Designing a Minibinder Against Cingulin

The target is cingulin, in this stretch of sequence: MKADKSEKERQALYEKILKVDQKEDEFMTMKRQYEISLANFATDFQYLTTRMEHLLYEHPQSSAALSRDLSETQYLNRQVKNYVDVQMDELGKLSRQTRKTMEEEREKLTKERNSLPWE
The starting binder is a 71-residue minibinder: MSFEEIVEAGLKALRIFVKVFLTDEEGEEASVKFIRALKKELSEEEYKAIEPFIEELESMAERLNKPKKRR

Folding the sequences together gives this model.
């Protein structure tokens, strides 16, 4: 039964294609979760620096000391925001590379599957 | 402790947090380095005075939960 050999091999390749789709879905879920956690991290850090700035304004201190401490607080918040922006950009690049690799693998497996004899 | 001493300890903690957690290091190693650096830079009195703030920073880093590294 020649169709039985090709049928099993065709099914195995189909299952590999489904695995590629599953891995892509898992990656996109992880990407989305990380994007949310990055946004939350930036927001939470800014909340902390805002609390620090309120404390600085509530208590008497020299103009020089206030200016220095505010500048450092703002600088640290900027570093965190820059970190988050870089991570978002790198994740975007990784996402595009990953999806392209998955598409190529899917196409290769599809062509291999389509090349099998029908008998 | 004076207000100014508490604020300066808090700013040191923020600076150390940014330095340690925003590098390529992850997870348990970063947390250990963070606490070690804090104890090196802060007196015991300063550390205790801002301990709830330190705990907030650690919790925030934990929630970031980076995806698993590629092998």
């Amino acid at each position: 039964m020649k169709a039985d050999k090709s049928e099993k091999e065709r099914q195995a390749l189909y299952e590999k294609i489904l695995k590629v789709d599953q891995k892509e879905d898992e990656f996109m879920t992880m990407k989305r979760q990380y994007e949310i956690s990055l946004a939350n991290f930036a927001t939470d850090f800014q909340y902390l620096t805002t609390r620090m700035e309120h404390l600085l304004y509530e208590h008497p201190q020299s103009s020089a000391a206030l200016s220095r401490d505010l500048s450092e607080t703002q600088y640290l918040n900027r570093q965190v925001k820059n970190y988050v922006d870089v991570q978002m950009d790198e994740l975007g690049k990784l996402s595009r590379q990953t999806r392209k690799t998955m598409e190529e693998e899917r196409e290769k497996l599809t062509k291999e599957r389509n090349s099998l004899p029908w008998e | 402790m004076s207000f100014e001493e508490i604020v300066e300890a808090g700013l040191k903690a923020l600076r150390i947090f940014v330095k340690v957690f925003l590098t390529d290091e992850e997870g348990e190693e970063a947390s250990v380095k963070f606490i070690r650096a804090l104890k090196k830079e802060l007196s015991e009195e300063e550390y205790k005075a801002i301990e709830p703030f330190i705990e907030e920073l650690e919790s925030m880093a934990e929630r970031l939960n980076k995806p698993k590294k590629r092998r």
Every structure and outcome below is a computer model's opinion of the interface; none of it was measured in a laboratory.

On the binder's first helix, L11 rests against D69 of the target. Is the predicted binding of the binder to the target lower or higher after L11→K?

Lower, and by a wide margin in the prediction. The starting design remains the best design so far. K11 does find opposite charges, forming salt bridges with the target's D69 and E72, but it also sits close to the target's R68, which carries the same charge as lysine. A likely reason is that the repulsion, together with the cost of placing a charge where leucine had been, outweighs the new salt bridges.

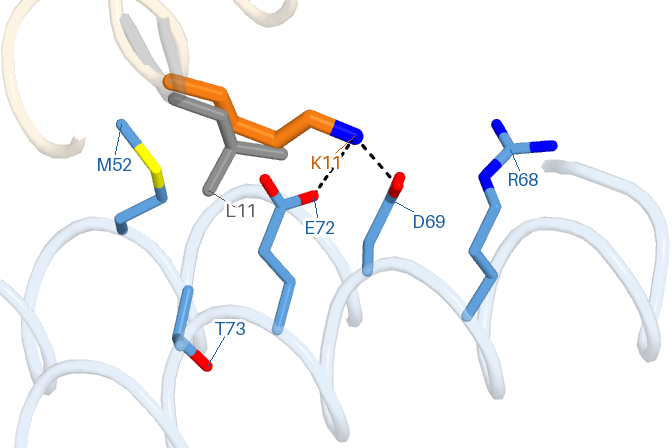
Close-up of L11→K with the target's M52, R68, D69, E72 and T73; the old side chain is gray, the new one orange and the target's residues blue. The close-ups each come from a single predicted structure, whose polar contacts are dashed; some don't hold up in repeat predictions, and the text doesn't count them.

Near the start of the same helix, the binder's F3 touches L55 and H59 of the target. Report the expected binding outcome of F3→L relative to the best design so far.

Likely comparable to the reference, so F3 stays. L3 keeps its contact with the target's H59 but no longer reaches L55. Leucine is smaller than phenylalanine yet still greasy, which may be why the model sees little difference.

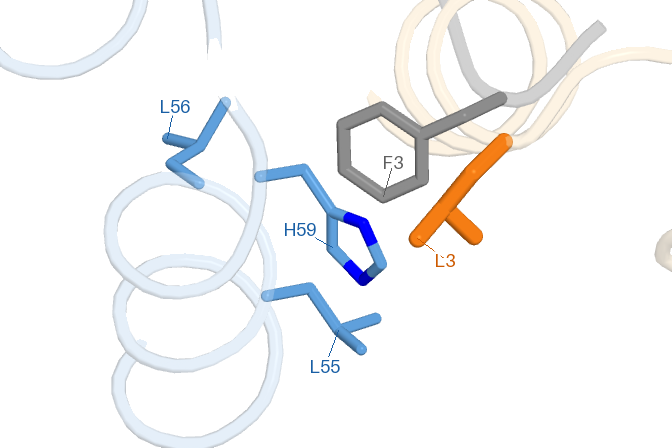
Close-up of F3→L with the target's L55, L56 and H59.

Now two leucines change together, one on each side of the interface. On helix 1, L22 lies among the target's F41, V80 and Y83; on helix 3, L64 lies among S37, L38 and F41. Does the L22→D/L64→K variant lose predicted affinity for the target?

Yes, affinity is lost, and the predicted loss is large. The best design so far is unchanged. D22 has no steady contact with the target, while K64 still rests on F41 and now meets Y83. The probable cause is that charged side chains are poor replacements for leucine against such oily and aromatic neighbours. Because the two mutations arrive together, the round cannot say which does more of the damage.

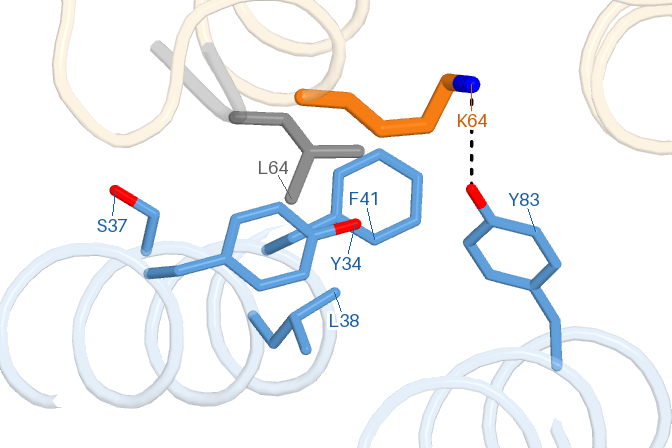
Close-up of L64→K with the target's Y34, S37, L38, F41 and Y83.

The next pair is on helix 3. F53 only grazes the target's L48 and M52, and K66 lies along Y34. Could you give me your best estimate of whether F53→R/K66→I strengthens, weakens or preserves predicted binding to the target?

Weakens, by this estimate, so neither mutation is kept. R53 comes close to the target's R51, and two positive charges side by side would be expected to repel. I66 loses the steady contact with Y34 that the lysine had. Either change could contribute, and the round does not separate them.

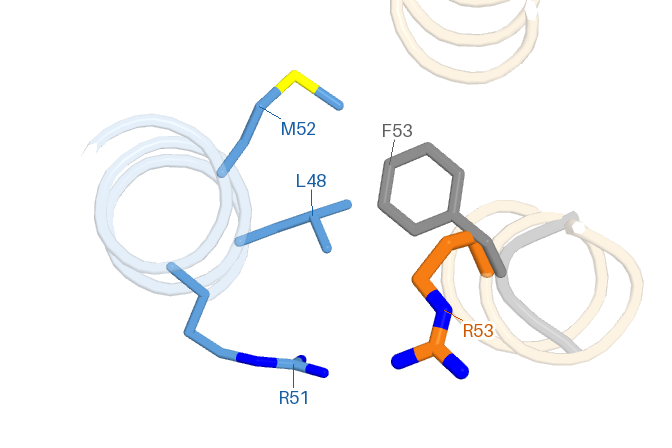
Close-up of F53→R with the target's L48, R51 and M52.

Further along helix 3, M60 is in the thick of the interface, touching the target's F41, D44, F45 and L48, whereas R70 has no steady contact. State whether M60→I/R70→Q is predicted to be favourable or unfavourable for binding.

Neither; it looks neutral in the model, and the best design so far stands. I60 keeps F41, D44 and L48 but gives up F45, while Q70 gains a contact with the target's L94. Isoleucine is also hydrophobic, which probably lets it stand in for methionine here, though an offsetting effect from Q70 can't be excluded.

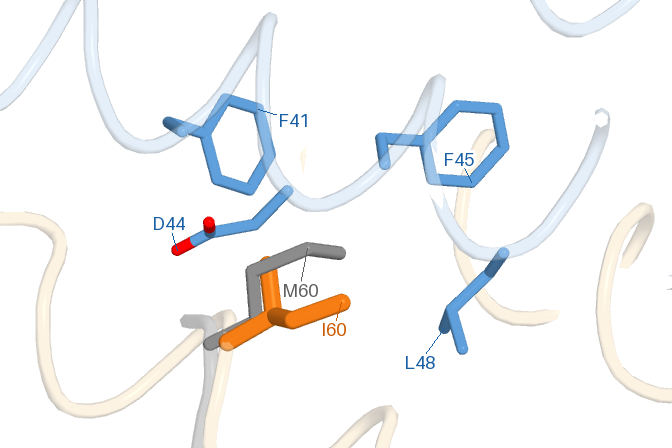
Close-up of M60→I with the target's F41, D44, F45 and L48.

Back on helix 1, E8 sits near the target's D69, negative facing negative, and F21 only brushes Y83. Gain, loss or no change in predicted binding from E8→Q/F21→L?

Gain, in the prediction. Both mutations are carried forward, and this variant becomes the best design so far. Q8 forms a hydrogen bond with D69, and L21 settles against the target's F41 and Y83. Removing a like-charge clash and adding a greasy contact are both plausible reasons, but the round does not show how the credit divides. The neighbouring L22 also picks up Q79, while V7 loses L56.

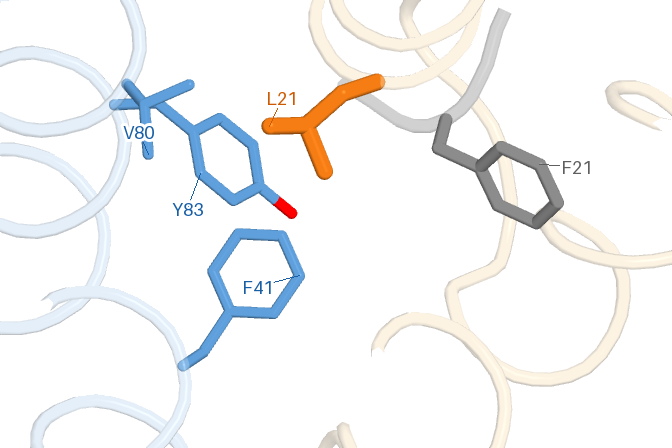
Close-up of F21→L with the target's F41, V80 and Y83.

The binder's last residue, R71, lies in a loop and makes no steady contact. Is the modelled binding lower or higher after R71→L?

Higher, by this prediction. L71 is carried forward alongside Q8 and L21 in the new best design so far. The leucine reaches the target's F27, M30 and Y34, a greasy and aromatic group that likely suits it better than it suited a charged arginine. Nearby, the binder's L64 and K68 gain contact with Y34 while K66 loses it. As the only mutation in the round, R71→L accounts for the predicted gain.

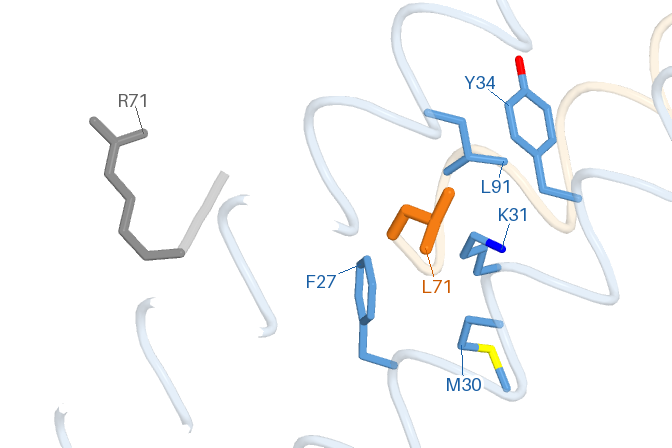
Close-up of R71→L, with the old binder laid onto the new pose and the target's F27, M30, K31, Y34 and L91 shown.

L11 comes up again, now touching the target's M52 as well as D69, and this time it changes with E56, a helix 3 residue in a salt bridge with the target's R51. Report the expected binding outcome of L11→T/E56→Q relative to the best design so far.

Likely comparable to the reference; neither mutation is adopted. T11 touches D69 and E72 but not M52, and Q56 has only fleeting contact with L48 and R51. Threonine is polar but uncharged, which may explain why it is tolerated where lysine was not. The pair may also hide a small loss behind a small gain: elsewhere, the binder's E4 gains a hydrogen bond to the target's S63, while Q8 loses its bond to D69.

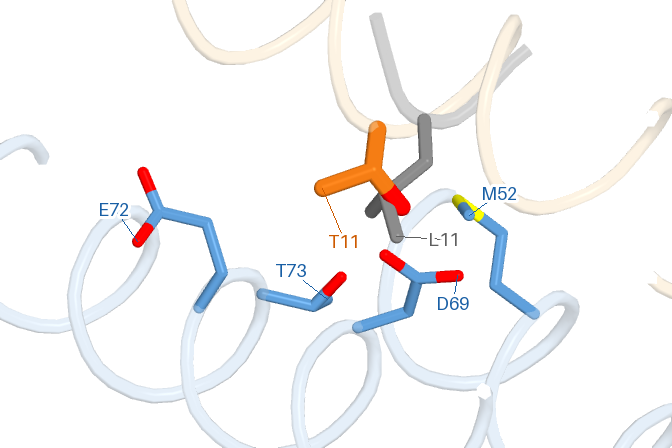
Close-up of L11→T with the target's M52, D69, E72 and T73.

In the best design so far, E4 on helix 1 has no steady contact with the target. Does the E4→R variant lose predicted affinity?

No, affinity is preserved in the model, and E4 stays. The arginine side chain hydrogen-bonds to the backbone of the target's P60 and lies against Q61. These look like useful contacts, yet they bring no predicted benefit, and the contacts alone do not explain why.

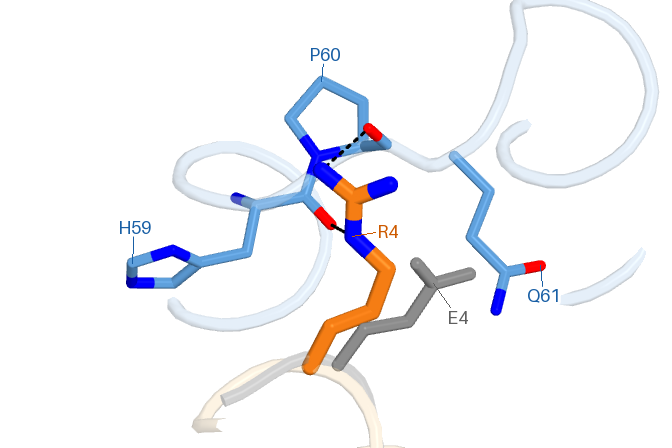
Close-up of E4→R with the target's H59, P60 and Q61.

Two adjacent residues on helix 1 change next. L14 nestles against the target's F45 and M52, and R15 forms a salt bridge with E72. Could you give me your best estimate of whether L14→F/R15→Y strengthens, weakens or preserves predicted binding?

Weakens, by this estimate, and heavily. The best design so far is kept. F14 touches more of the target than leucine did, meeting F45, L48, T49 and M52, but Y15 trades the salt bridge for contact with L76. Losing a charge pair is one likely cause, and the bulk of two added aromatic rings may be another; the round cannot tell them apart.

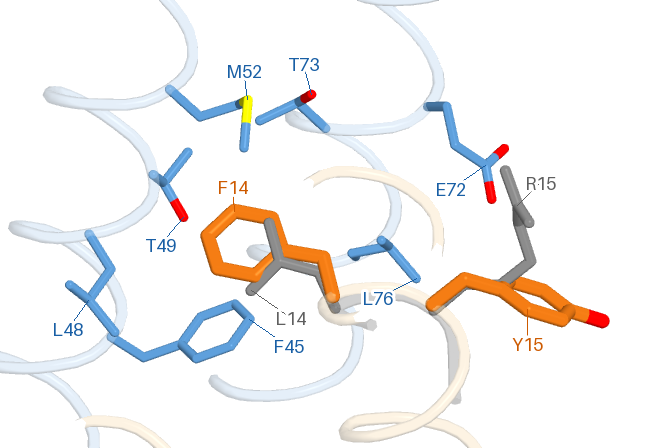
Close-up of L14→F/R15→Y with the target's F45, L48, T49, M52, E72, T73 and L76.

Towards the end of helix 3, the binder's P67 sits against Y34 of the target. State whether P67→T is predicted to be favourable or unfavourable for binding.

Neither; the model calls it neutral, and P67 remains. T67 keeps Y34, adds Q33 and S37, and forms a hydrogen bond with S37. Threonine's polar group suits a serine neighbour, but the extra contacts do not translate into a predicted gain. The binder's V18 loses Q79 in the same model, which may or may not matter.

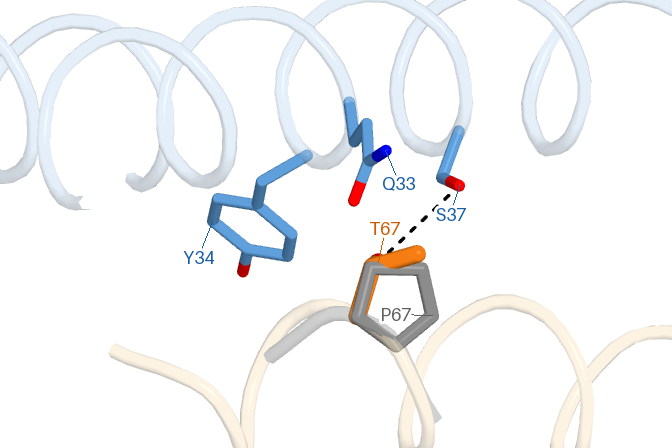
Close-up of P67→T with the target's Q33, Y34 and S37.

E58, also on helix 3, has no steady contact with the target. Gain, loss or no change in predicted binding from E58→A?

No change, according to the model, so E58 is retained. A58 has no steady contact either. With nothing gained or lost at the interface, a flat result is what one would expect.

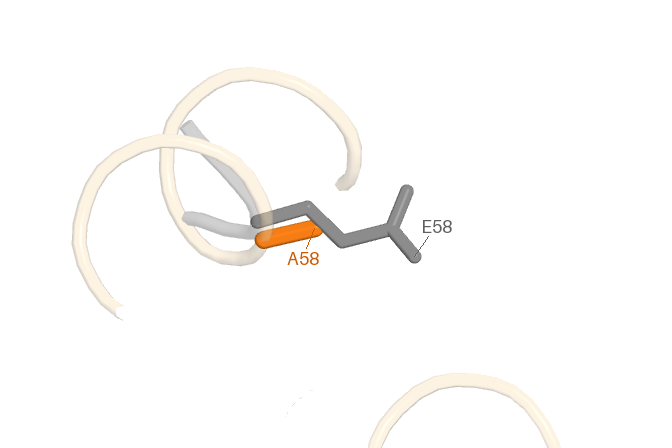
Close-up of E58→A, where no target residue is close enough to be drawn.

On helix 1, V7 rests on the target's L55 and L56. Is the expected binding lower or higher after V7→I?

Neither; essentially the same in the prediction, and V7 stays. I7 holds on to both leucines and extends to H59. Valine and isoleucine are close relatives, both hydrophobic, so the slightly larger side chain probably changes little.

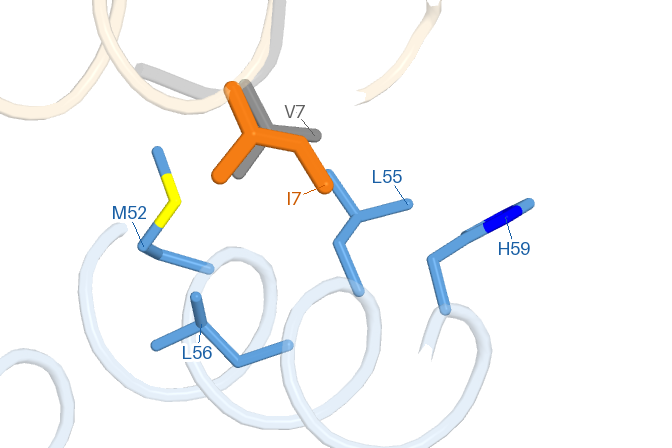
Close-up of V7→I with the target's M52, L55, L56 and H59.

E56 returns, this time alone, with its salt bridge to the target's R51 intact in the best design so far. Report the expected binding outcome of E56→R relative to that design.

Likely impaired relative to the reference, so the glutamate is kept. R56 touches the target's L48 but now faces R51 with the same charge. Swapping attraction for repulsion is the likely reason. It also fits the earlier round in which uncharged Q56, paired with T11, showed no clear predicted loss.

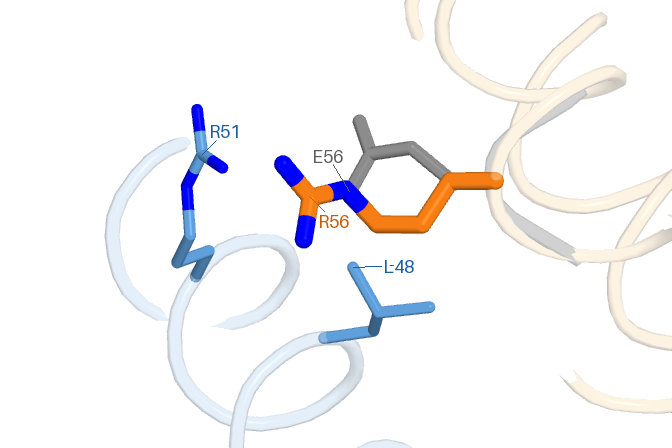
Close-up of E56→R with the target's L48 and R51.

Two helix 1 positions seen before now change together: F3, touching the target's L55 and H59, and L21, touching F41 and Y83. Does the F3→H/L21→V variant lose predicted affinity?

No, affinity is preserved in the model, and the best design so far is unchanged. H3 keeps only H59, and V21 barely meets F41. The neighbouring L22 gains F41 and V80 while giving up Q79, which may compensate for the shorter valine.

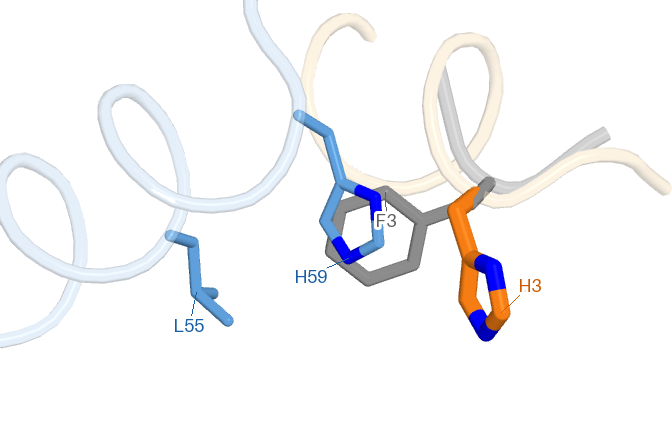
Close-up of F3→H with the target's L55 and H59.

Finally, Q8 hydrogen-bonds to the target's D69. Could you give me your best estimate of whether Q8→S strengthens, weakens or preserves predicted binding?

Preserves it, by this estimate, and Q8 is retained. S8, a shorter side chain, makes no steady contact with the target. The hydrogen bond therefore seems to add little on its own in the model, although serine, like glutamine, avoids placing a negative charge near D69.

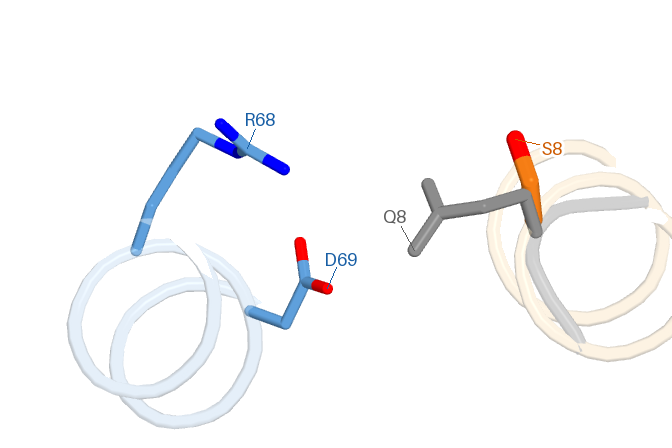
Close-up of Q8→S with the target's R68 and D69.

The overall best is therefore the starting design with E8→Q, F21→L and R71→L, and it is predicted to bind far better than the start: MSFEEIVQAGLKALRIFVKVLLTDEEGEEASVKFIRALKKELSEEEYKAIEPFIEELESMAERLNKPKKRL

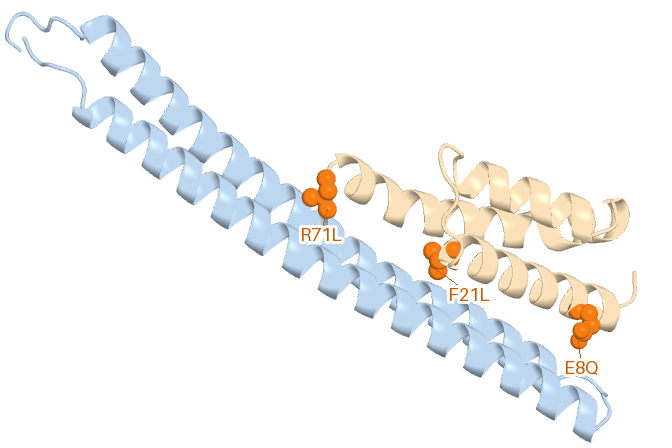
The whole final complex, with the target in pale blue, the binder in pale orange and the side chains that differ from the start as orange spheres.

What does this target want from a binder? The predictions favour two helices that present greasy side chains to it. On helix 1, positions 3, 7, 14, 17, 18, 21 and 22 carry much of the contact, and on helix 3, positions 57, 60 and 64 do the same. Positions 3 and 7 accept other side chains with little predicted change, and positions 21 and 60 seem to accept hydrophobic swaps, though those were tried only in pairs. Charges at 22 and 64 together are heavily penalised. F17, V18 and L57 were never varied, so their importance is inferred from contacts alone.

At the binder's end, the predictions favour a hydrophobic residue at 71, where the target offers F27, M30 and Y34. Position 11 is best kept free of lysine; leucine serves, and threonine seems tolerable.

Charges should complement the target's. E56 suits R51, and arginine there is predicted to hurt. R15 pairs with E72 and R63 with D44; both look worth keeping, though R15 was changed only alongside L14, and R63 not at all. Near D69, an uncharged residue at position 8 appears a sensible choice, but the gain seen with Q8 came together with L21. Finally, extra contacts are no guarantee: R4 and T67 both added some without any predicted improvement.